Designing a minibinder against Plasmodium profilin

Profilin is a small actin-binding protein, and the target here came from the malaria parasite Plasmodium. The site was a stretch of its beta sheet and the adjoining loops, lined with both hydrophobic and charged side chains.

Target sequence: MNGTKTTKTINEGQTILVVFNEGYAPDGVWLGGTKYQFINIERDLEFEGYNFDVATCAKLKGGLHLVKVPGGNILVVLYDEEKEQDRGKHKFMSL

Starting binder: DIEIFANVYVIIDGKAYVIPLRLELSEDGLEMKAEEVYELDDDGEILSRASEEIAREVFEQVKLVFAILYARRQ

Predicted complex (target, then binder):
């Protein structure tokens, strides 16, 4: 089914990379279809002989940390301050 | 004692993985327990279990990341 209007797709992985490449994300960081506001990034945090970059992003009642580890992997630590009564319930997010 | 549940997402070579964690905060410190590491498809659904090699790598990185995050809360 082809529409006549152009649809923009957000590349969530790219929004994450921009944080580390540019040091800010004016359009936010998108994960699982949810937008998180970029708060800050701390670079070259030394821990046990390794250097890490840590970005903090937030939304209403939740947030995430983006951590660039040695070797180049990026970990996303997702937390949600608004929890349902069911313990262990967390959102899965697609990229 | 306080229990915290978290999902940690890792992207390795363009593939997405998730590790569900249970964190227990006690007077002895923070304990981290993980079940399995799963590979995700493009929709964020579990595709398969990650290989043992990847799972080990992910878990070690996750432990280190939480140690850093915990230290920053000073």
């Amino acid at each position: 089914m082809n529409g006549t209007k152009t649809t923009k797709t957000i590349n969530e992985g790219q929004t994450i990379l921009v944080v580390f490449n540019e040091g800010y994300a004016p359009d936010g960081v998108w994960l699982g279809g949810t937008k998180y506001q970029f708060i800050n990034i701390e670079r070259d945090l030394e821990f046990e002989g390794y250097n890490f970059d840590v970005a903090t992003c937030a939304k209403l009642k939740g947030g995430l940390h983006l951590v660039k580890v040695p070797g180049g992997n990026i970990l996303v630590v997702l937390y949600d301050e608004e929890k349902e009564q069911d313990r262990g319930k967390h959102k899965f997010m697609s990229l | 004692d306080i229990e915290i549940f978290a999902n940690v997402y890792v992207i390795i070579d363009g593939k997405a993985y998730v590790i569900p964690l249970r964190l227990e905060l006690s007077e002895d410190g923070l304990e981290m327990k993980a079940e399995e590491v799963y590979e995700l498809d493009d929709d964020g659904e579990i595709l398969s279990r990650a290989s043992e090699e990847i799972a080990r790598e992910v878990f070690e990185q996750v432990k280190l990341v939480f140690a850093i995050l915990y230290a920053r809360r000073q």

The 74-residue starting binder had no reliably predicted position on profilin. Every structure and binding effect below was computed, and none was measured. Each trial added mutations to the best design so far, the incumbent.

Trial 1. With D28R+I68V, the binder was predicted to bind more tightly, and this variant became the incumbent. A definite pose emerged, with Val68 on the binder's helix resting against profilin's Phe47 and Phe52, while the binder's Arg28, in a loop, made no lasting contact. A compact hydrophobic residue plausibly suited those rings, though neither mutation was tested alone.

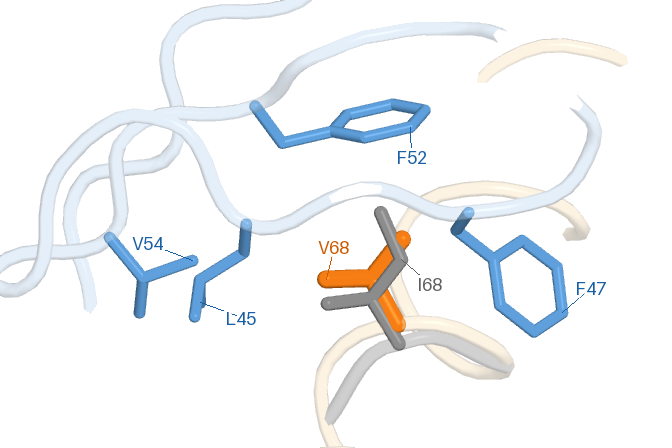
I68V near profilin's Phe47 and Phe52, with the old side chain gray, the new one orange and target residues blue. In every panel, a dashed line is a polar contact in that particular model; the discussion ignores those that don't recur across predictions.

Trial 2. The I4V+F5P+R72M variant was modelled to engage profilin about as strongly as the incumbent, and was not kept. Val4 and Pro5, on the binder's first strand, only grazed a target loop where their predecessors had nestled. The helix's Met72 still met profilin's Leu45 and Val54, but lacked arginine's salt bridge to Glu42 and hydrogen bond to Thr56. The pose shifted and the binder's Leu69 reached target Val77, perhaps offsetting the losses.

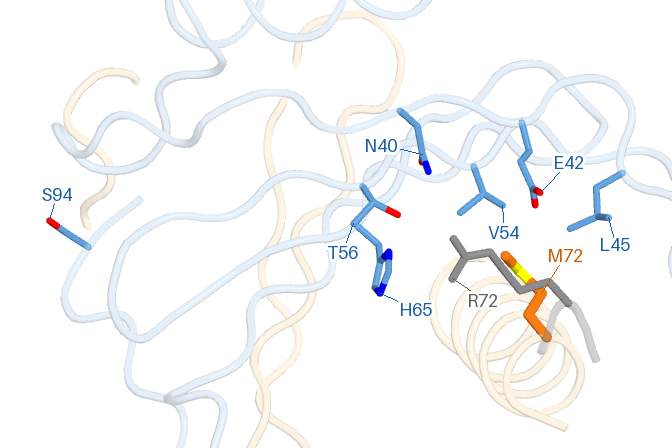
R72M near profilin's Glu42, Leu45, Val54 and Thr56.

Trial 3. Given F5M+V68E, the model expected greatly diminished binding. No dependable pose remained. The binder's Phe5 had leaned on profilin's Lys89, but the likelier culprit was Glu68, which put a charge where valine had met target Phe47 and Phe52.

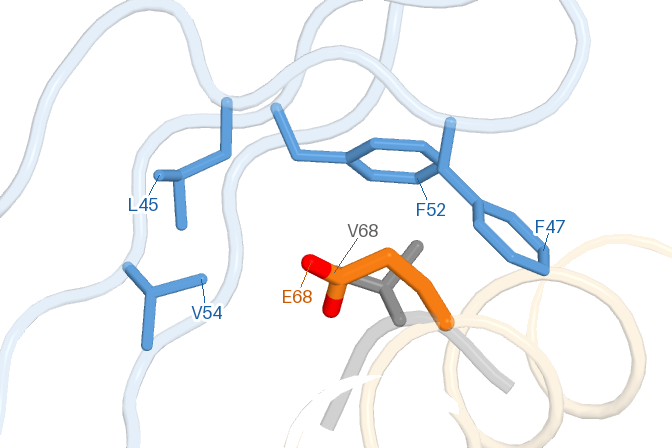
V68E near profilin's Phe47 and Phe52.

Trial 4. L64G+R73H against the incumbent gave a large predicted advantage to the incumbent. The binder's Leu64 had touched profilin's Phe52, and its Arg73 had touched Leu95, but the variant could not be placed reliably. Glycine removes a hydrophobic side chain and tends to loosen helices, and either effect could have contributed.

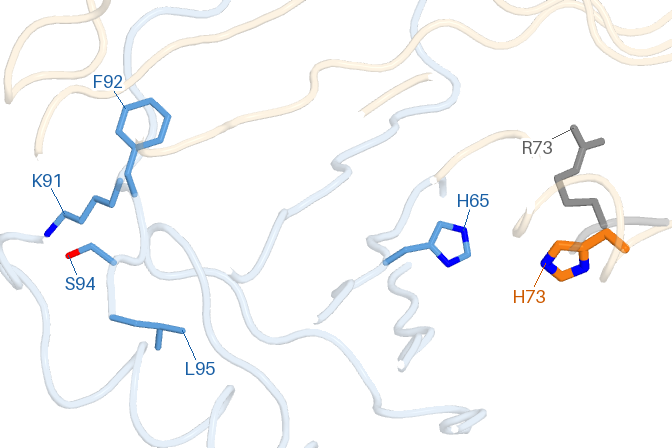
R73H near profilin's Lys91, Phe92 and Leu95.

Trial 5. With L64K+F66N, the binder was predicted to bind far less tightly. Two hydrophobic helix residues became polar: Leu64, which had faced target Phe52, and Phe66, which had covered target Val77 and Met93. The pose became uncertain, probably because these surfaces offered little to repay stripping water from polar groups.

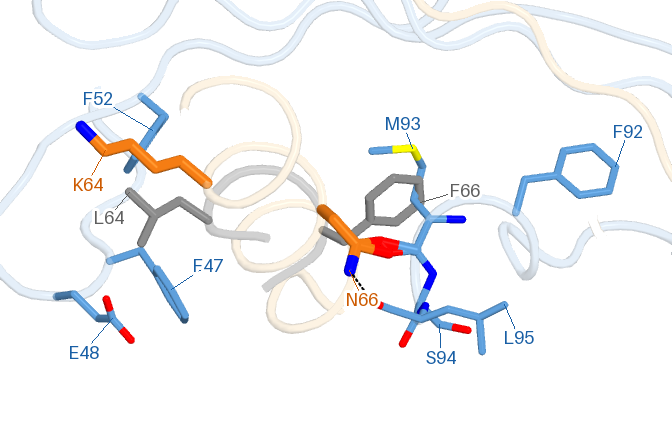
L64K+F66N near profilin's Phe47, Phe52, Phe92 and Met93.

Trial 6. The V10W+L23T variant engaged profilin less strongly than the incumbent in the model, and had no clear pose. Val10, on the binder's first strand, had sat against target Leu75, where tryptophan may have been too bulky. Leu23, on the second strand, had no consistent target contact, so any harm from threonine may have come through the binder's fold.

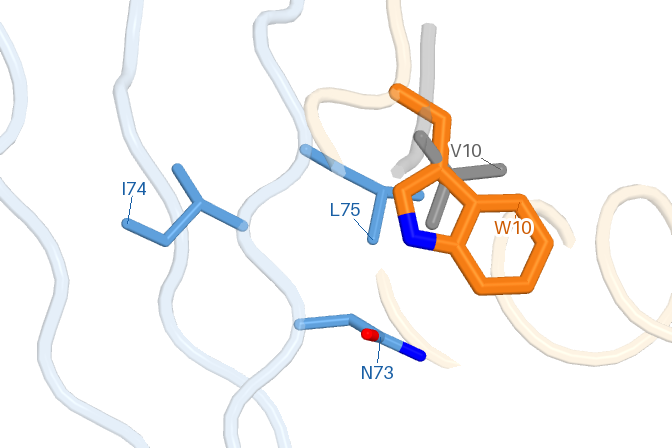
V10W near profilin's Asn73, Ile74 and Leu75.

Trial 7. Given L30I+L64Y, the model expected diminished binding and found no trustworthy pose. Leu30, on the binder's third strand, had touched profilin's Phe92, and Leu64 had touched Phe52. Both replacements were still largely hydrophobic, which suggested that shape mattered at one or both positions.

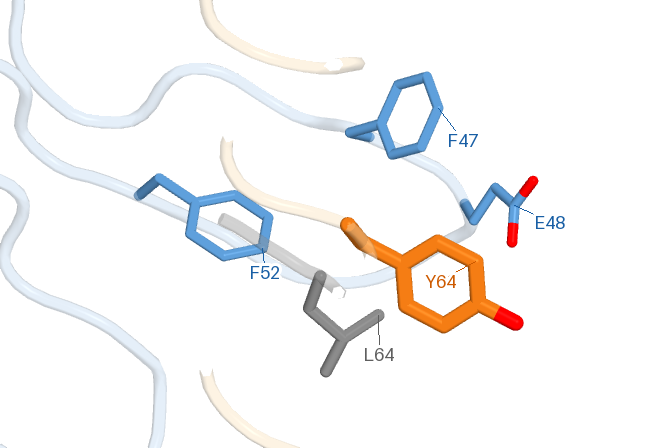
L64Y near profilin's Phe47, Glu48 and Phe52.

Trial 8. For E3D+A6L+Q61M against the incumbent, the predicted advantage went to the incumbent, and the variant's placement was unresolved. The binder's Glu3 and Ala6 had only brushed target Lys89 and Leu78, while its Gln61 had hydrogen-bonded to target Asn73. Methionine could not replace that bond, and leucine may have crowded the first strand.

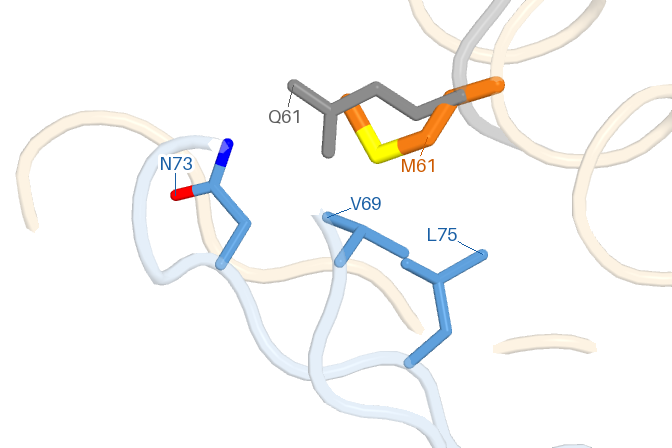
Q61M near profilin's Val69, Asn73 and Leu75.

Trial 9. With L64F+F66N, the binder was predicted to bind much less tightly and again lacked a settled pose. Position 64 stayed hydrophobic opposite target Phe52, yet the result matched trial 5. Suspicion fell on the shared Asn66, a poor substitute for a ring against target Val77 and Met93, although Phe64 could also have fitted badly.

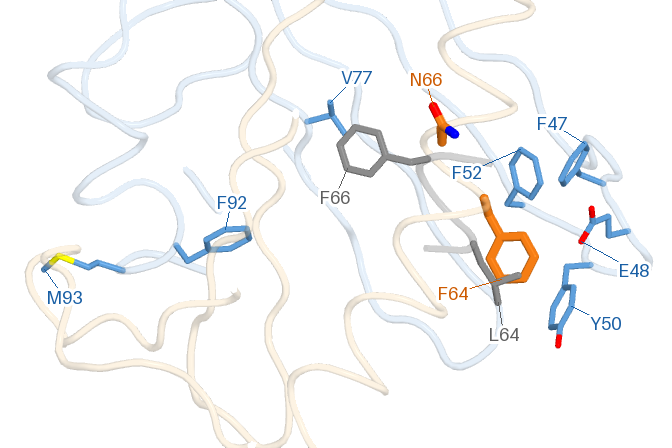
L64F+F66N near profilin's Phe52, Val77, Phe92 and Met93.

Trial 10. The E3K+I4E+I11R variant was modelled to engage profilin far more strongly, and became the incumbent. On the binder's first strand, Ile4 had lain against target Lys89 and Phe92. Glu4 kept the Phe92 contact and both touched and hydrogen-bonded to His90, while the binder's Ile2 reached target Lys91. Lys3 had no steady partner, and Arg11, like the isoleucine before it, only skimmed target Asn73 and Ile74. An acid suiting this basic loop was a plausible but unisolated explanation.

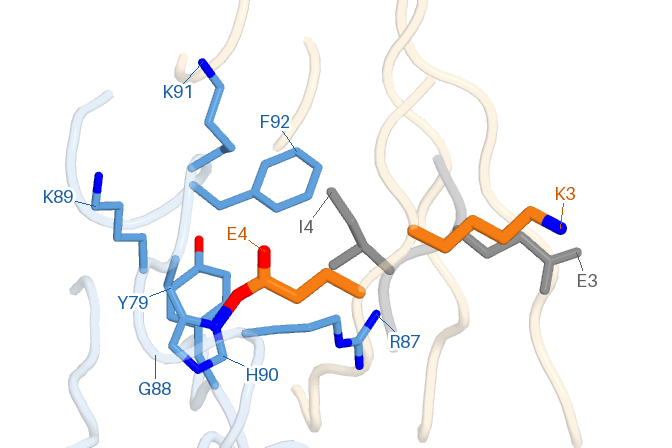
E3K+I4E near profilin's Lys89, His90, Lys91 and Phe92.

Trial 11. Given I2D+Y9E, the model expected sharply diminished binding, with no firm pose. The binder's Ile2 had contacted target Lys91. Its Tyr9 had covered target Leu31, Val76 and Leu78 while pairing backbone to backbone with Val76. Glutamate could in principle keep that backbone bond, but was probably a poor cover for the hydrophobic patch.

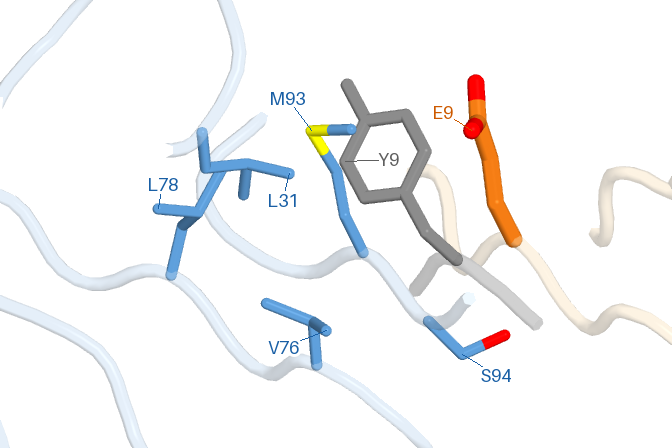
Y9E near profilin's Leu31, Val76 and Leu78.

Trial 12. K3I+R73A against the incumbent gave the predicted advantage to the variant, which took its place. Binder position 3 still had no lasting contact. On the helix, Arg73 had held a positive charge near profilin's Lys91, and alanine likely relieved that repulsion while touching both Lys91 and Leu95. The binder's Leu25 gained contact with target Lys91, and its Phe66 and Leu69 with Phe92, although its Ile2 and Arg72 let go of Lys91 and Leu45, respectively.

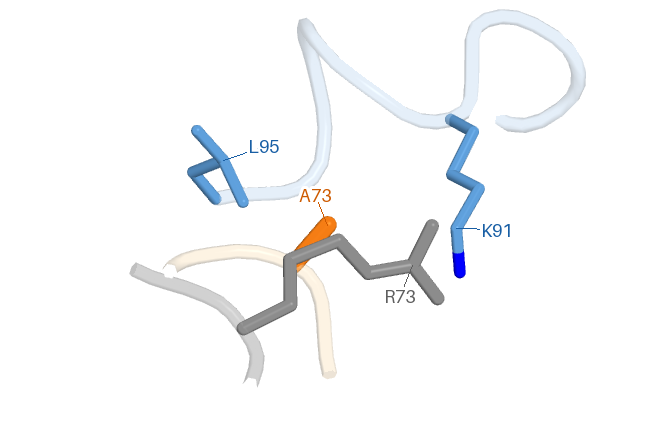
R73A near profilin's Lys91 and Leu95.

Trial 13. With E4I+F5T+V8E, the binder was predicted to bind far less tightly, and its pose was lost. In the incumbent, Glu4 had hydrogen-bonded to the backbone of target Lys91, Phe5 had paired with target Asp80's backbone and leaned on Lys83, and Val8 had met target Leu75 and Val77. Losing Glu4's bond and placing a charge at hydrophobic position 8 were both plausible causes.

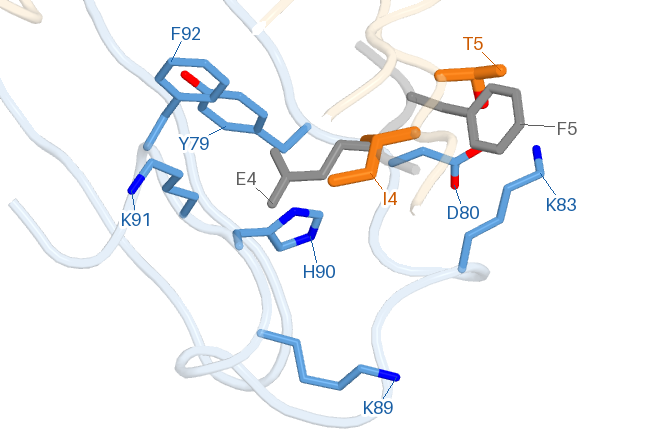
E4I+F5T laid onto the earlier design's pose, near profilin's Asp80, Lys83, His90 and Lys91.

Trial 14. The E4Q+Y9R+L69H variant engaged profilin much less strongly than the incumbent in the model, and could not be positioned with confidence. The binder lost Glu4's charge beside target His90, Tyr9's ring over target Leu31 and Leu78, and Leu69's hydrophobic fit against target His65 and Phe92. Alongside trial 11, this hinted that position 9 disliked either charge, though other mutations clouded both cases.

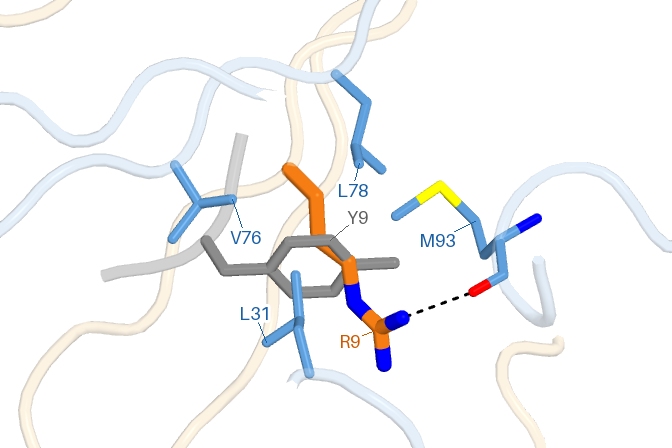
Y9R near profilin's Leu31, Val76 and Leu78.

Trial 15. Given L25V+F66M, the model expected improved binding, and the variant became the incumbent. Both binder residues kept their predecessors' partners: target Lys91 and Phe92 for Val25 on the second strand, and target Val77 and Phe92 for Met66. The binder's Leu69 now reached target Val67 and Val77, and its Arg72 traded Leu95 for Leu45. Slimmer side chains that stayed hydrophobic, unlike Asn66, may have let the helix settle more snugly.

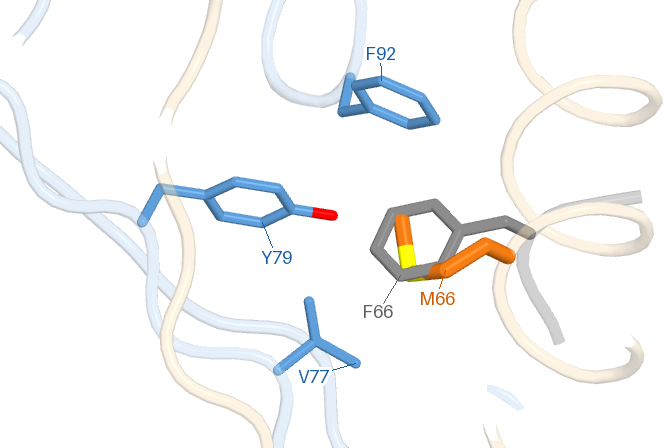
F66M near profilin's Val77, Tyr79 and Phe92.

Trial 16. A6R+Y70R against the incumbent gave a large predicted advantage to the incumbent. The binder's Arg6 kept alanine's contact with target Tyr79 and added Val77, but its Arg70 lost tyrosine's hold on target Lys91 and Phe92. The pose shifted, and although the binder's Tyr9 gained target Phe92, its Glu4 lost the hydrogen bonds to His90 and Lys91. Extra positive charge near the basic loop may have been to blame.

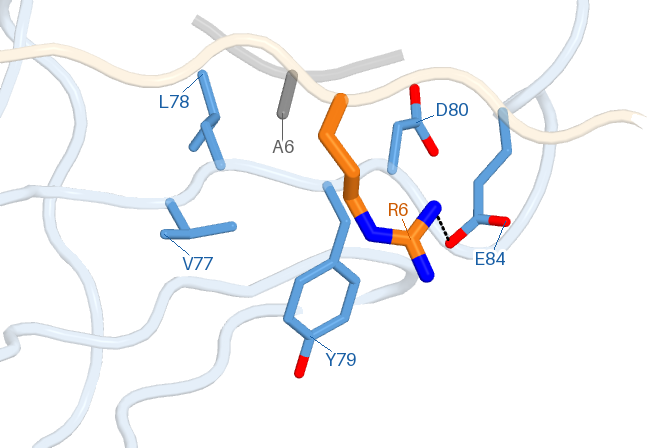
A6R near profilin's Val77, Tyr79 and Asp80.

The best design came from trial 15. It carried E3I+I4E+I11R+L25V+D28R+F66M+I68V+R73A, had a confidently modelled interface and was predicted to bind far better than the start.

Final binder: DIIEFANVYVRIDGKAYVIPLRLEVSERGLEMKAEEVYELDDDGEILSRASEEIAREVFEQVKLVMAVLYARAQ

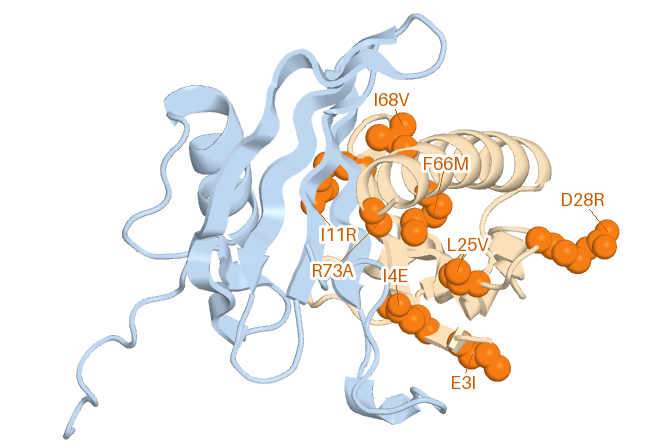
The final complex, with profilin pale blue, the binder pale orange and side chains that differ from the start as orange spheres.

The predictions favored a binder that extends profilin's sheet with one strand and covers its face with a helix. Binder residues 5, 7 and 9 paired with the backbone of target Asp80, Leu78 and Val76. That strand appeared to prefer glutamate at 4 for the loop from His90 to Phe92, a small residue at 6, valines at 8 and 10 against target Leu75, and tyrosine at 9 over target Leu31.

On the helix, the favored residues were Leu64 and Val68 against target Phe47 and Phe52, Met66 and Leu69 against target Val77 and Phe92, and Tyr70 beside target Lys91. The binder's Leu23, Val25 and Leu30 also surrounded Phe92. Its Gln61 and Arg72 supplied polar bonds, although an arginine-free position 72 was tolerated in one variant.

The predictions disfavored charged or polar groups on the hydrophobic patches, extra bulk at binder positions 10 and 64, and positive charge near profilin's Lys91. Because mutations always came in groups, each single-position preference remains an inference.